# Sugar ABC transporter permease: a nanobody interface, edit by edit

The target is a bacterial sugar ABC transporter permease; the sequence shown may be a single domain of it.

Target sequence: MANTSNVKLTIAFTDLDWDDEERETEAQRLLAEMFELDEVENVYRPLDPHPPEGNKALGGFLVGLLTAEVSAGNAKKLCGFLGDRLSGKSIELEVEANGRKLKVKANSREELAAAVEAAQKFVTG

Starting nanobody, numbered sequentially like the target: QVQLQESGGGLVAAGGSLRLSCAASGNTSGIYLMGWYRQAPGKERELVASISKGGRTNYADSVKGRFTISRDNAKNTVYLAMASLKPEDTAVYYCAATDLSYLSKSARSPEAYQYWGQGTQVTVSS

Here is the predicted structure of the unmutated complex.
């Protein structure tokens, strides 16, 4: 079975009550946690290719975002981790597979589970 | 600001062993990934081994089974145990480190690392 990295997940923290510093802190915490997971082939902070001048304190990274790359075989397990870890948080999940993109939002545990399922079907369809 | 200081280099016969140490000082709280690069004369600097704060390791294929990287988070120190040394291992060995913001799990390029030591010479005689 080909297990090359073929699913890219971008996670954004979208809680309206958070400021940029809180979003950035959570993105960094999640990045460190995902770095340690065997299921994750790559994880990193996406760079802003055209950073606005007001965002220089963050080194040109997109605030509060991280991207993970996983095989299709590990995508379901990674989504389970995200569902547990991000329960109760507002997030936006972008899934890229086979040149196609799906963007979903989740503001509750039930919405996150539905978003994860939609993403998994998207990867396999 | 982070400062990295290597020690433990020297001259050793082929088949021998050395242990390199690298102590980090300064504002070290943000450092997540530490590692060792080496550069032989006329060659590009290459990754030897890296270790995360969580203990995840990565090794160059040329050193797997012979070198072991380890880390003491309390001392902010990383070690490289080198065994079964070959003349091809002769190089300046550099300690490197980067903080969480620059972290990329798959990156092996020197540009992914923010902080560098001065280097320590390892010479393996045939």
């Amino acid at each position: 079975m080909a297990n090359t990295s073929n699913v890219k997940l971008t996670i954004a923290f979208t809680d309206l009550d958070w400021d940029d510093e809180e979003r950035e802190t959570e993105a960094q915490r999640l990045l460190a946690e995902m770095f340690e997971l065997d299921e994750v082939e790559n994880v990193y902070r996406p760079l802003d290719p055209h950073p606005p001048e007001g965002n220089k304190a963050l080194g040109g990274f997109l605030v509060g975002l991280l991207t993970a790359e996983v095989s299709a075989g590990n995508a379901k397990k990674l989504c389970g981790f995200l569902g547990d870890r991000l329960s109760g948080k507002s997030i936006e999940l972008e899934v890229e597979a086979n040149g196609r993109k799906l963007k979903v939002k989740a503001n509750s545990r039930e919405e996150l589970a539905a978003a994860v399922e939609a993403a998994q079907k998207f990867v396999t369809g | 600001q982070v400062q990295l200081q290597e020690s433990g280099g020297g001259l050793v016969a082929a088949g021998g062993s050395l242990r390199l140490s690298c102590a980090a000082s300064g504002n070290t709280s943000g450092i997540y990934l530490m590692g060792w690069y080496r550069q032989a004369p006329g060659k590009e600097r290459e990754l030897v081994a890296s270790i995360s704060k969580g203990g995840r390791t990565n090794y160059a294929d040329s050193v797997k089974g012979r070198f072991t990287i380890s880390r003491d988070n309390a001392k902010n120190t990383v070690y490289l145990a080198m065994a079964s040394l070959k003349p091809e291992d002769t190089a300046v060995y550099y300690c490197a480190a980067t903080d969480l913001s620059y972290l990329s799990k798959s990156a092996r390029s020197p540009e992914a690392y923010q902080y560098w030591g001065q280097g320590t010479q390892v010479t393996v005689s045939s």

The structures here are computed, and every reported effect on binding comes from a calculated score of the interface, not from an experiment.

## 1. Leucine 33 to tyrosine, serine 104 to alanine

The starting nanobody is the current lead. This design changes leucine 33 to tyrosine in CDR1 and serine 104 to alanine in CDR3, and is predicted to be strongly deleterious. In the lead, the binder's Leu33 packs against the target's Phe35, while its Ser104 hydrogen-bonds to the target's Asn42. With both edits, the model no longer places either residue reliably. Alanine cannot make the serine's side-chain hydrogen bond, which may contribute, but the two edits cannot be separated. The starting nanobody remains the lead.

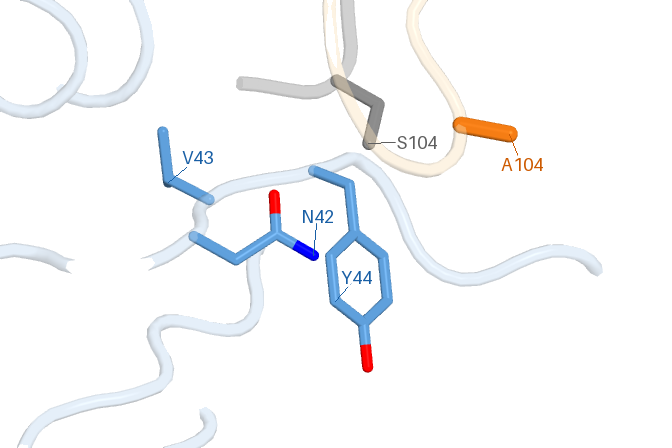
Close-up of serine 104 to alanine, with the old side chain gray, the new one orange and the target's Asn42, Val43 and Tyr44 blue, the variant laid onto the earlier pose. In every panel, a dashed line is a polar contact in that particular model; the text counts only contacts that most of the models share.

## 2. Arginine 56 to tyrosine, leucine 100 to isoleucine

Arginine 56 in CDR2 becomes tyrosine and leucine 100 in CDR3 becomes isoleucine. The pair is predicted to be beneficial, and this design becomes the current lead. Arg56 had formed a salt bridge with the target's Asp38 and side-chain hydrogen bonds to the backbone of Phe35 and Glu36. Tyr56 gives those up but still packs on both residues, and its own backbone now hydrogen-bonds to Glu36. Ile100 keeps contact with the target's Gln28 and Ala32 but leaves Leu31. Tyrosine's aromatic ring probably suits Phe35 well enough to offset the lost charge pairing.

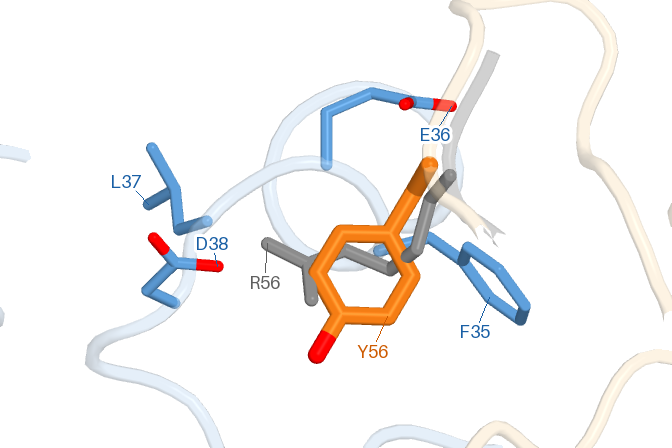
Close-up of arginine 56 to tyrosine beside the target's Phe35, Glu36, Leu37 and Asp38.

## 3. Serine 104 to proline, arginine 108 to lysine

Two CDR3 edits are made: serine 104 to proline and arginine 108 to lysine. Together they are strongly disfavored by the calculation. Ser104 hydrogen-bonds to the target's Asn42 in the lead, whereas Arg108 has no lasting contact with the target. The edited complex has no dependable placement for either residue. The contacts do not show which edit is responsible, and the conservative swap at 108 gives no obvious reason. The current lead is unchanged.

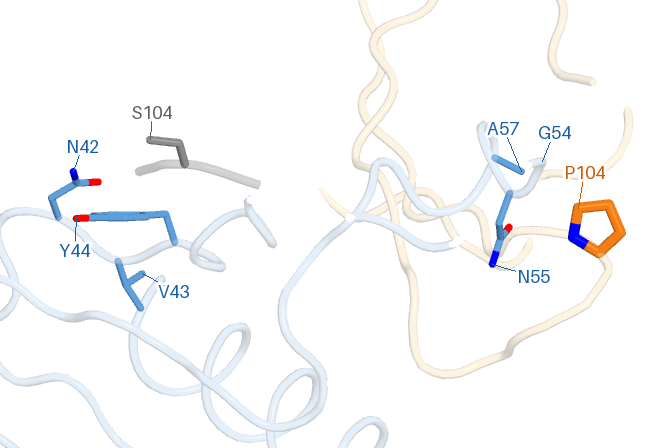
Close-up of serine 104 to proline, laid onto the earlier pose, near the target's Asn42, Val43, Tyr44, Gly54, Asn55 and Ala57.

## 4. Tyrosine 32 to phenylalanine, tyrosine 102 to arginine

Tyrosine 32 in CDR1 changes to phenylalanine and tyrosine 102 in CDR3 to arginine. This design is predicted to boost binding and takes over as the current lead. Tyr32 had used its side chain to hydrogen-bond to the target's Glu36 and to the backbone of Ala32. Phe32 drops both bonds but packs on Ala32, Phe35 and Glu36. Arg102 keeps the packing on Phe61 while losing a hydrogen bond to the backbone of Ala57. A plausible reading is that a purely hydrophobic ring suits the Ala32 and Phe35 surface.

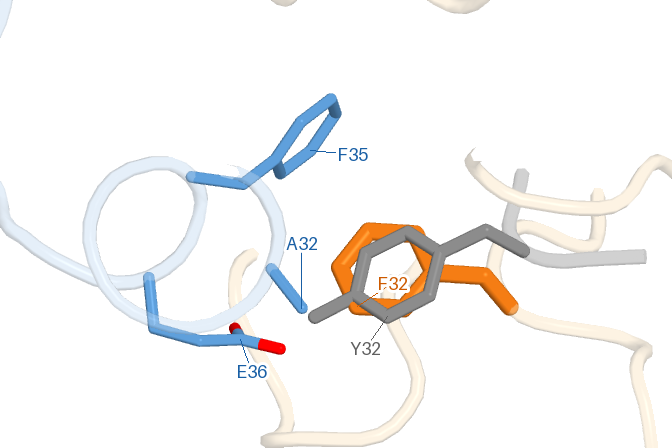
Close-up of tyrosine 32 to phenylalanine against the target's Ala32, Phe35 and Glu36.

## 5. Tyrosine 56 to arginine, serine 104 to proline, alanine 107 to isoleucine

Tyrosine 56 returns to arginine, serine 104 becomes proline and alanine 107 becomes isoleucine. The combination is predicted to stabilize the complex and is carried forward as the current lead. Arg56 keeps tyrosine's contacts with the target's Phe35 and Glu36 and regains the salt bridge with Asp38, a natural match of opposite charges. Pro104 trades the hydrogen bond to Asn42 for packing on Phe61; Ile107 only grazes Phe35. Nearby, the backbones of Ser101 and Leu103 gain hydrogen bonds to the target's Arg45, although Leu33 and Lys105 leave Phe35. No single edit can claim the gain.

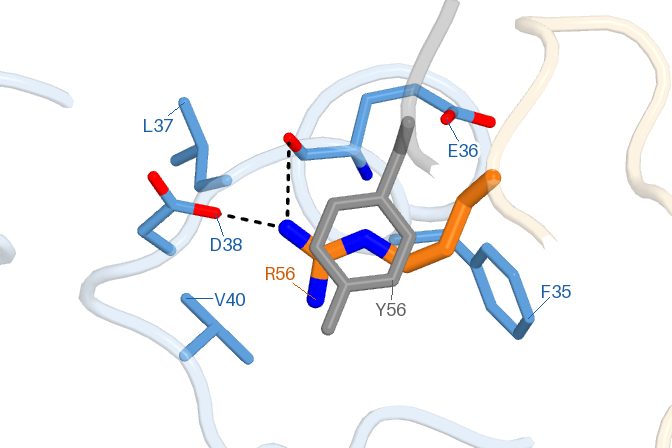
Close-up of tyrosine 56 to arginine near the target's Phe35, Glu36, Leu37, Asp38 and Val40.

## 6. Glycine 54 to alanine, serine 101 to aspartate, arginine 102 to lysine

This design carries three edits: glycine 54 to alanine, serine 101 to aspartate and arginine 102 to lysine. It is predicted to be severely damaging. In the lead, the backbones of Gly54 and Ser101 hydrogen-bond to the target's Glu36 and Arg45, and Arg102 packs on Phe61. None of these contacts can be read with confidence after the change. Aspartate could in principle complement Arg45's charge, so the listed contacts leave the result unexplained. The lead stands.

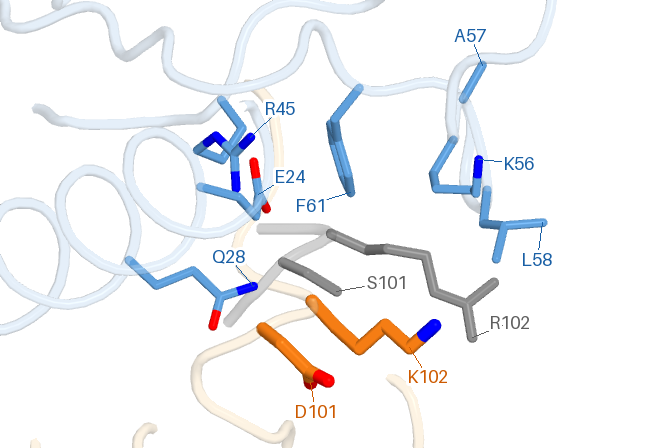
Close-up of arginine 102 to lysine and serine 101 to aspartate, with target residues including Glu24, Gln28, Arg45 and Phe61.

## 7. Serine 52 to threonine, isoleucine 100 to leucine

Serine 52 becomes threonine in CDR2, and isoleucine 100 reverts to leucine in CDR3. The pair is predicted to diminish binding sharply, so the current lead stays. Thr52 itself preserves the contacts with the target's Phe35 and Glu36. Leu100 still packs on Leu31 and Ala32 but no longer on Gln28. The larger disturbance is at the binder's unedited Arg56, which loses its packing on Phe35 and its hydrogen bonds to Glu36 while reaching toward Leu37 and Val40. That displacement may explain much of the penalty, though not which edit causes it.

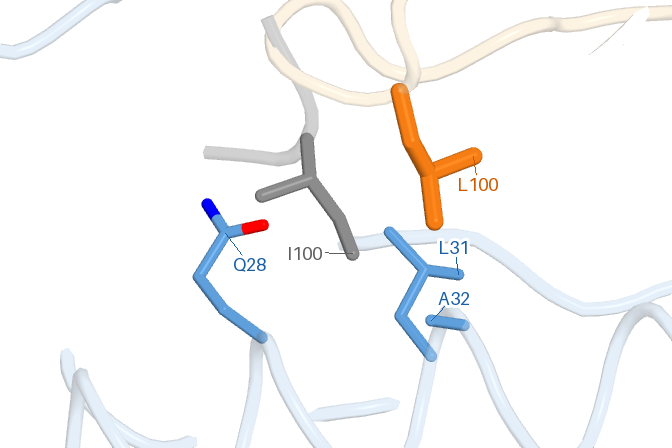
Close-up of isoleucine 100 to leucine beside the target's Gln28, Leu31 and Ala32.

## 8. Phenylalanine 32 to alanine, serine 101 to arginine, lysine 105 to threonine

Phenylalanine 32 is cut to alanine, serine 101 becomes arginine and lysine 105 becomes threonine. The calculation strongly disfavors this design, and the lead is kept. Phe32 had packed on the target's Ala32 and Phe35. Lys105 had formed a salt bridge with Glu69, packed on Tyr44 and hydrogen-bonded to Asn42 through its backbone, despite lying near the like-charged Lys8. The new complex is not confidently resolved. Uncharged threonine cannot restore the salt bridge, a likely part of the cost, but all three edits are confounded.

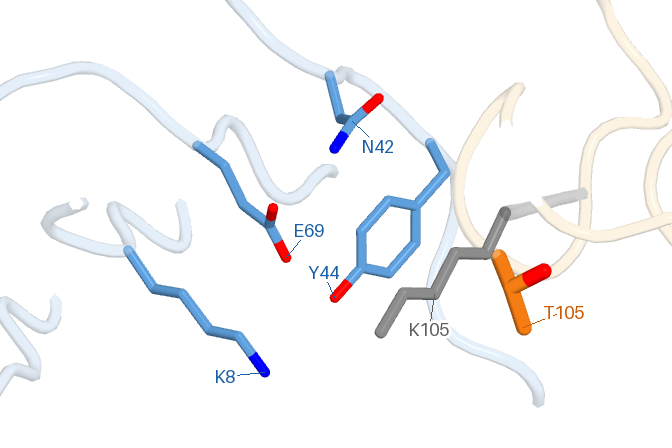
Close-up of lysine 105 to threonine near the target's Lys8, Asn42, Tyr44 and Glu69.

## 9. Serine 52 to threonine, arginine 56 to asparagine

Both edits lie in CDR2: serine 52 to threonine and arginine 56 to asparagine. They are predicted to destabilize the complex greatly, and the current lead remains. Arg56 pairs with the target's Asp38 and also engages Phe35 and Glu36; Ser52 packs on Phe35 and hydrogen-bonds to Glu36. The model offers no reliable replacement for these contacts. Asparagine has neither arginine's charge nor the aromatic bulk that tyrosine brought to this position, which may be why it fares poorly.

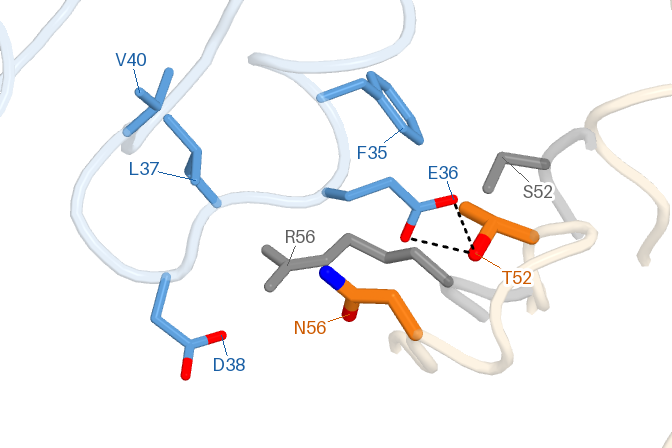
Close-up of arginine 56 to asparagine and serine 52 to threonine, with the target's Phe35, Glu36, Leu37, Asp38 and Val40.

## 10. Phenylalanine 32 to alanine, glycine 55 to asparagine, arginine 56 to tyrosine

Here phenylalanine 32 becomes alanine, glycine 55 becomes asparagine and arginine 56 becomes tyrosine. The predicted effect is strongly deleterious, leaving the lead in place. Tyrosine 56 appeared in an earlier lead, so it is not inherently incompatible with the site. Gly55 makes only slight contact with the target's Glu36, whereas Phe32 packs on Ala32 and Phe35. Alanine's much smaller hydrophobic surface is a reasonable suspect, but the interface is no longer confidently placed and the edits were not tested apart.

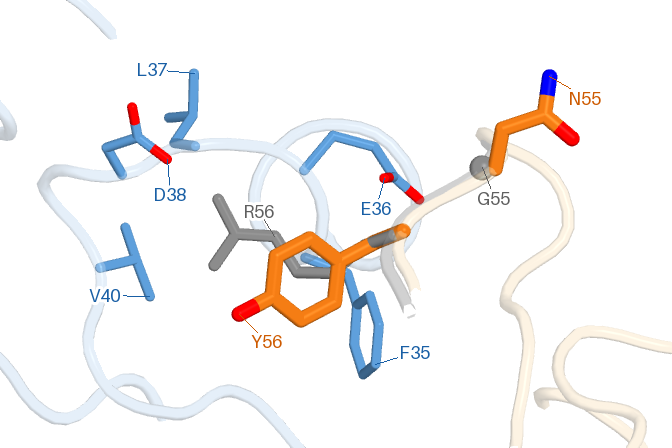
Close-up of arginine 56 to tyrosine and glycine 55 to asparagine, laid onto the earlier pose, near the target's Phe35, Glu36, Leu37, Asp38 and Val40.

## 11. Glycine 54 to arginine, serine 101 to glutamate, lysine 105 to glutamate

The edits are glycine 54 to arginine, serine 101 to glutamate and lysine 105 to glutamate. This design is predicted to be highly damaging, and the current lead holds. Arg54 retains the backbone hydrogen bond to the target's Glu36 and packs on it. Glu101 exchanges its backbone bond to Arg45 for packing on Gln28. Glu105 keeps its contacts with Asn42 and Tyr44 but turns the attraction to Glu69 into a meeting of like charges, probably an unfavorable one. The binder's Arg56 also loses its packing on Phe35 and its hydrogen bonds to Glu36.

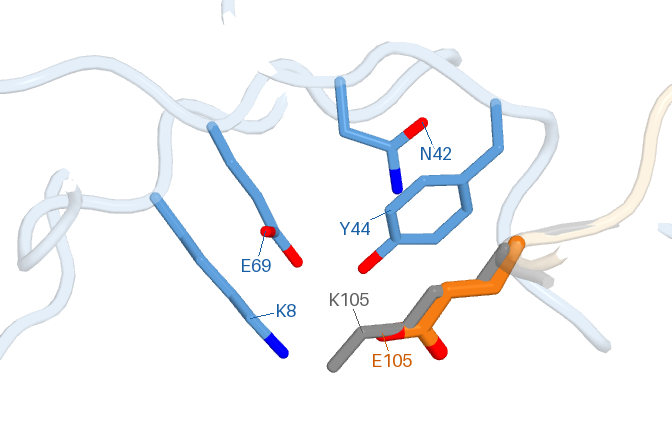
Close-up of lysine 105 to glutamate beside the target's Lys8, Asn42, Tyr44 and Glu69.

## 12. Threonine 98 to isoleucine, serine 101 to alanine

In CDR3, threonine 98 becomes isoleucine and serine 101 becomes alanine. The pair is predicted to be advantageous, and the design becomes the current lead. Residue 98 has no lasting contact with the target before or after. Ala101 preserves the hydrogen bond from its backbone to the target's Arg45, which does not need the serine side chain. Elsewhere, the binder's Leu33 regains packing on Phe35. These modest differences do not fully account for the improvement.

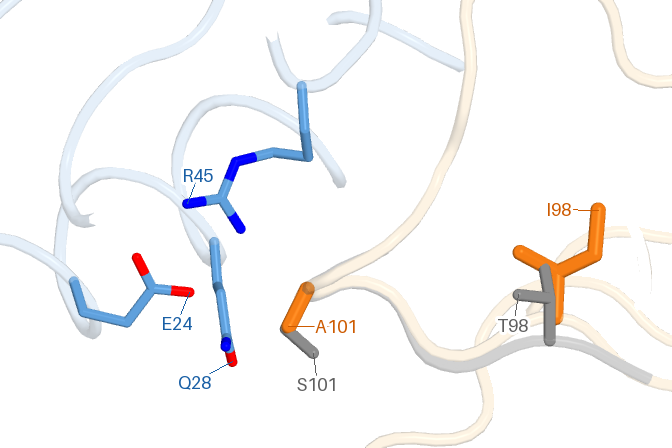
Close-up of serine 101 to alanine and threonine 98 to isoleucine, with the target's Glu24, Gln28 and Arg45.

## 13. Arginine 56 to valine, lysine 105 to arginine

Arginine 56 changes to valine and lysine 105 to arginine. Binding is predicted to be diminished severely, and the lead does not move. Arg56 forms the salt bridge with the target's Asp38, and its side chain hydrogen-bonds to the backbone of Glu36 and Leu37. Valine can do neither, and it lacks tyrosine's aromatic ring, a probable source of trouble. Arginine at 105 preserves the positive charge facing Glu69, yet the model gives no trustworthy position for either new residue.

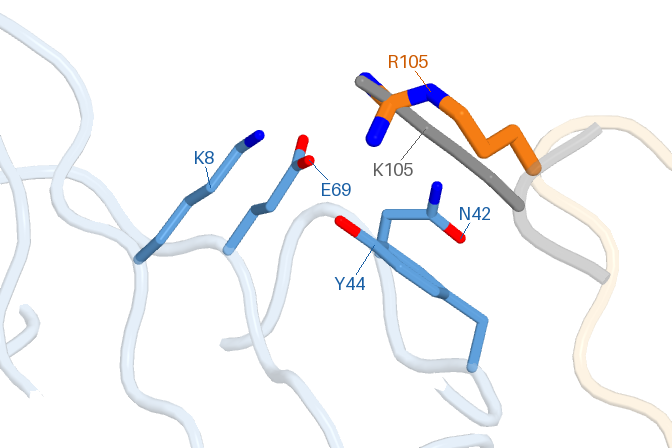
Close-up of lysine 105 to arginine, laid onto the earlier pose, near the target's Lys8, Asn42, Tyr44 and Glu69.

## 14. Serine 52 to isoleucine, arginine 56 to serine, leucine 103 to glycine

Serine 52 becomes isoleucine, arginine 56 becomes serine and leucine 103 becomes glycine. The trio is predicted to be profoundly destabilizing, so the lead is retained. Leu103 packs on the target's Leu31 and Phe35, and its backbone bonds to that of Arg45. Glycine has no side chain to fill that hydrophobic contact, a likely contributor. The losses at Ser52 and Arg56 may matter as well; with the complex poorly defined, their shares are unknown.

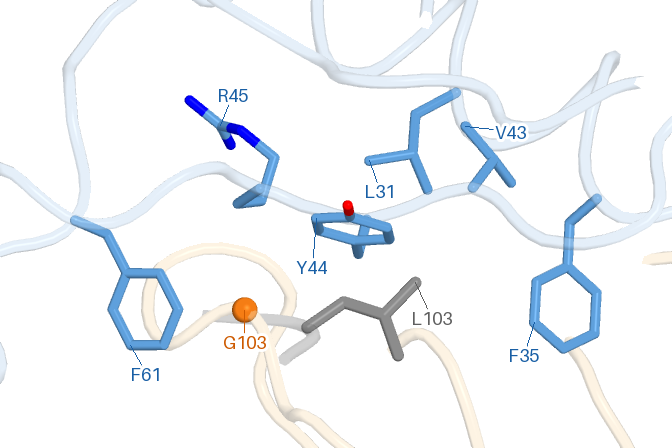
Close-up of leucine 103 to glycine, laid onto the earlier pose, with target residues including Leu31, Phe35, Arg45 and Phe61.

## 15. Glycine 54 to histidine, lysine 105 to tryptophan

Glycine 54 is replaced by histidine and lysine 105 by tryptophan. The calculation disfavors the pair heavily, and the current lead persists. Gly54 offers a backbone hydrogen bond to the target's Glu36, and Lys105 a salt bridge to Glu69 plus packing on Tyr44. Tryptophan is aromatic but uncharged, so it cannot replace the salt bridge; this may be one reason for the result. Neither new residue is placed with confidence.

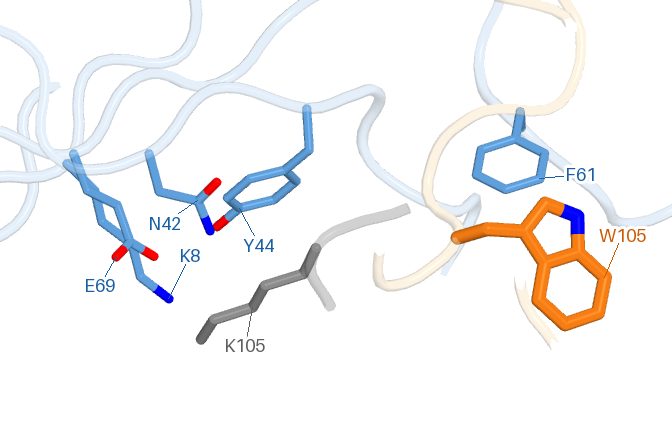
Close-up of lysine 105 to tryptophan, laid onto the earlier pose, near the target's Lys8, Asn42, Tyr44, Phe61 and Glu69.

## 16. Phenylalanine 32 to tyrosine, proline 104 to serine

Both edits restore starting residues: phenylalanine 32 to tyrosine and proline 104 to serine. They are predicted to be deleterious, and the lead is unchanged. Tyr32 recovers its hydrogen bonds to the target's Glu36 and the backbone of Ala32. Ser104, however, gives up proline's packing on Phe61 for only marginal contacts. Leu33 leaves Phe35, and backbone bonds from Arg56 to Glu36 and from Leu103 to Arg45 disappear. The recovered polar bonds apparently do not repay these losses.

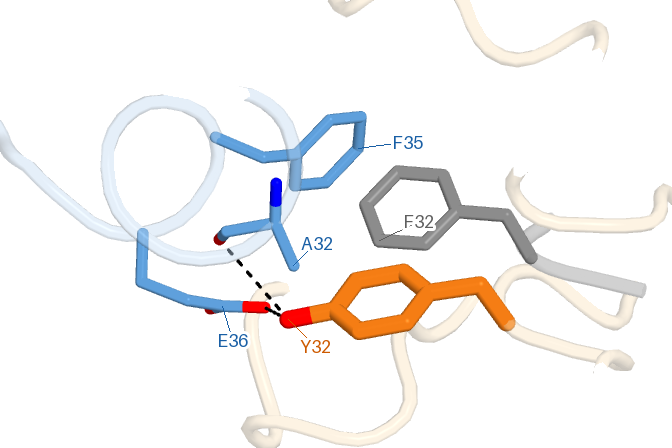
Close-up of phenylalanine 32 to tyrosine against the target's Ala32, Phe35 and Glu36.

## 17. Arginine 56 to lysine, isoleucine 100 to glutamate

Arginine 56 becomes lysine and isoleucine 100 becomes glutamate. This design is predicted to be strongly damaging and does not displace the lead. Lys56 still contacts the target's Phe35 but loses Glu36 and the salt bridge with Asp38, despite keeping a positive charge. Glu100 stays against Gln28 but abandons Leu31 and Ala32, as might be expected when a charged side chain replaces a hydrophobic one there. Either change could weigh on the result.

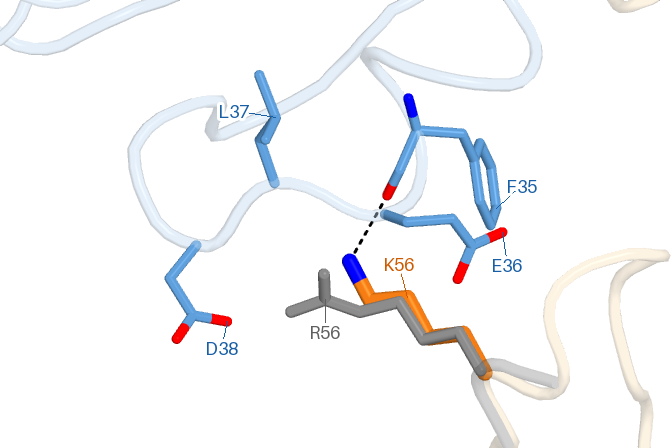
Close-up of arginine 56 to lysine beside the target's Phe35, Glu36, Leu37 and Asp38.

## 18. Leucine 33 to isoleucine, arginine 102 to glutamate

Leucine 33 becomes isoleucine and arginine 102 becomes glutamate. The pair is predicted to be neutral, so the current lead is kept. Ile33 maintains the hydrophobic packing on the target's Phe35, and Glu102 still packs on Phe61 despite its reversed charge. The one listed loss is the backbone hydrogen bond from Arg56 to Glu36. Contact with Phe61 seemingly does not depend on a positive charge at 102.

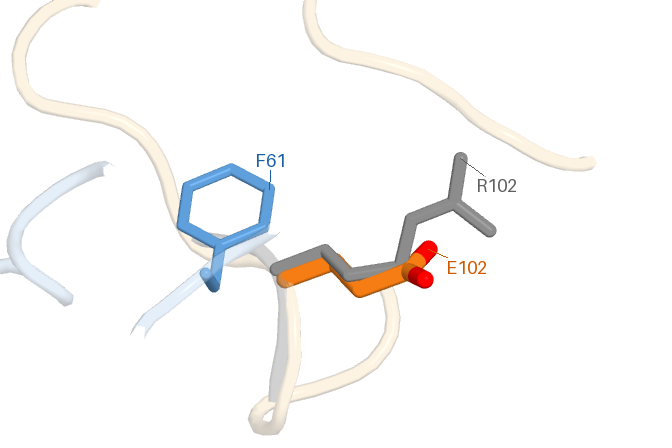
Close-up of arginine 102 to glutamate beside the target's Phe61.

## The final design

The best design overall is the one from section 12, predicted to be far more favorable than the starting nanobody. It carries phenylalanine 32, isoleucine 98, isoleucine 100, alanine 101, arginine 102, proline 104 and isoleucine 107, with the original arginine at 56.

Final nanobody: QVQLQESGGGLVAAGGSLRLSCAASGNTSGIFLMGWYRQAPGKERELVASISKGGRTNYADSVKGRFTISRDNAKNTVYLAMASLKPEDTAVYYCAAIDIARLPKSIRSPEAYQYWGQGTQVTVSS

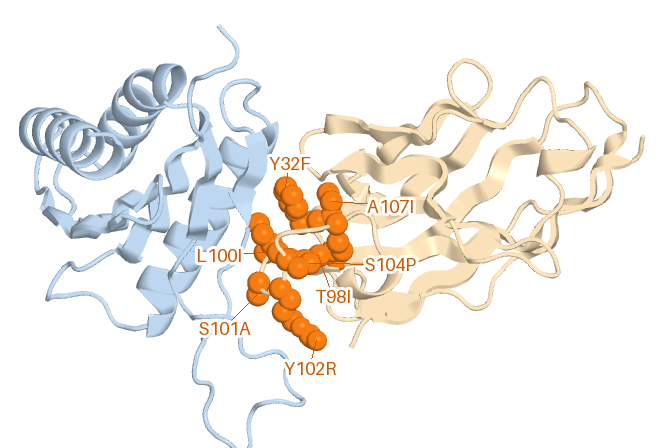
The whole final complex, with the target pale blue, the binder pale orange and the side chains that differ from the start shown as orange spheres.

## What this target wants from a binder

The predictions favor a hydrophobic core around the target's Leu31, Ala32 and Phe35. Binder positions 32, 33, 100 and 103 supply it: phenylalanine at 32, leucine or isoleucine at 33, isoleucine at 100 and leucine at 103. Alanine at 32, glutamate at 100 and glycine at 103 appear only in strongly disfavored combinations.

Around this core, charge matters. Position 56 does best with arginine, which pairs with Asp38, although tyrosine also served in a favored design. Asparagine, valine, serine and lysine all appear in poor ones. Position 105 is lysine in every favored design, facing Glu69; threonine, glutamate, arginine and tryptophan all accompany large predicted losses, so positive charge alone may not suffice.

Serine at 52 and glycine at 54 are the safest choices, since no replacement appears in a favored design. Position 101 works through its backbone and accepts serine or alanine, whereas designs with charged residues there fare badly. Near Phe61, position 102 is permissive: tyrosine, arginine and glutamate all keep contact. Proline at 104 belongs to the best design but also to an earlier failure, so its value seems to depend on its surroundings.

Nearly all these edits were tested in combination, so the preferences are guides for further single-edit tests, not settled rules.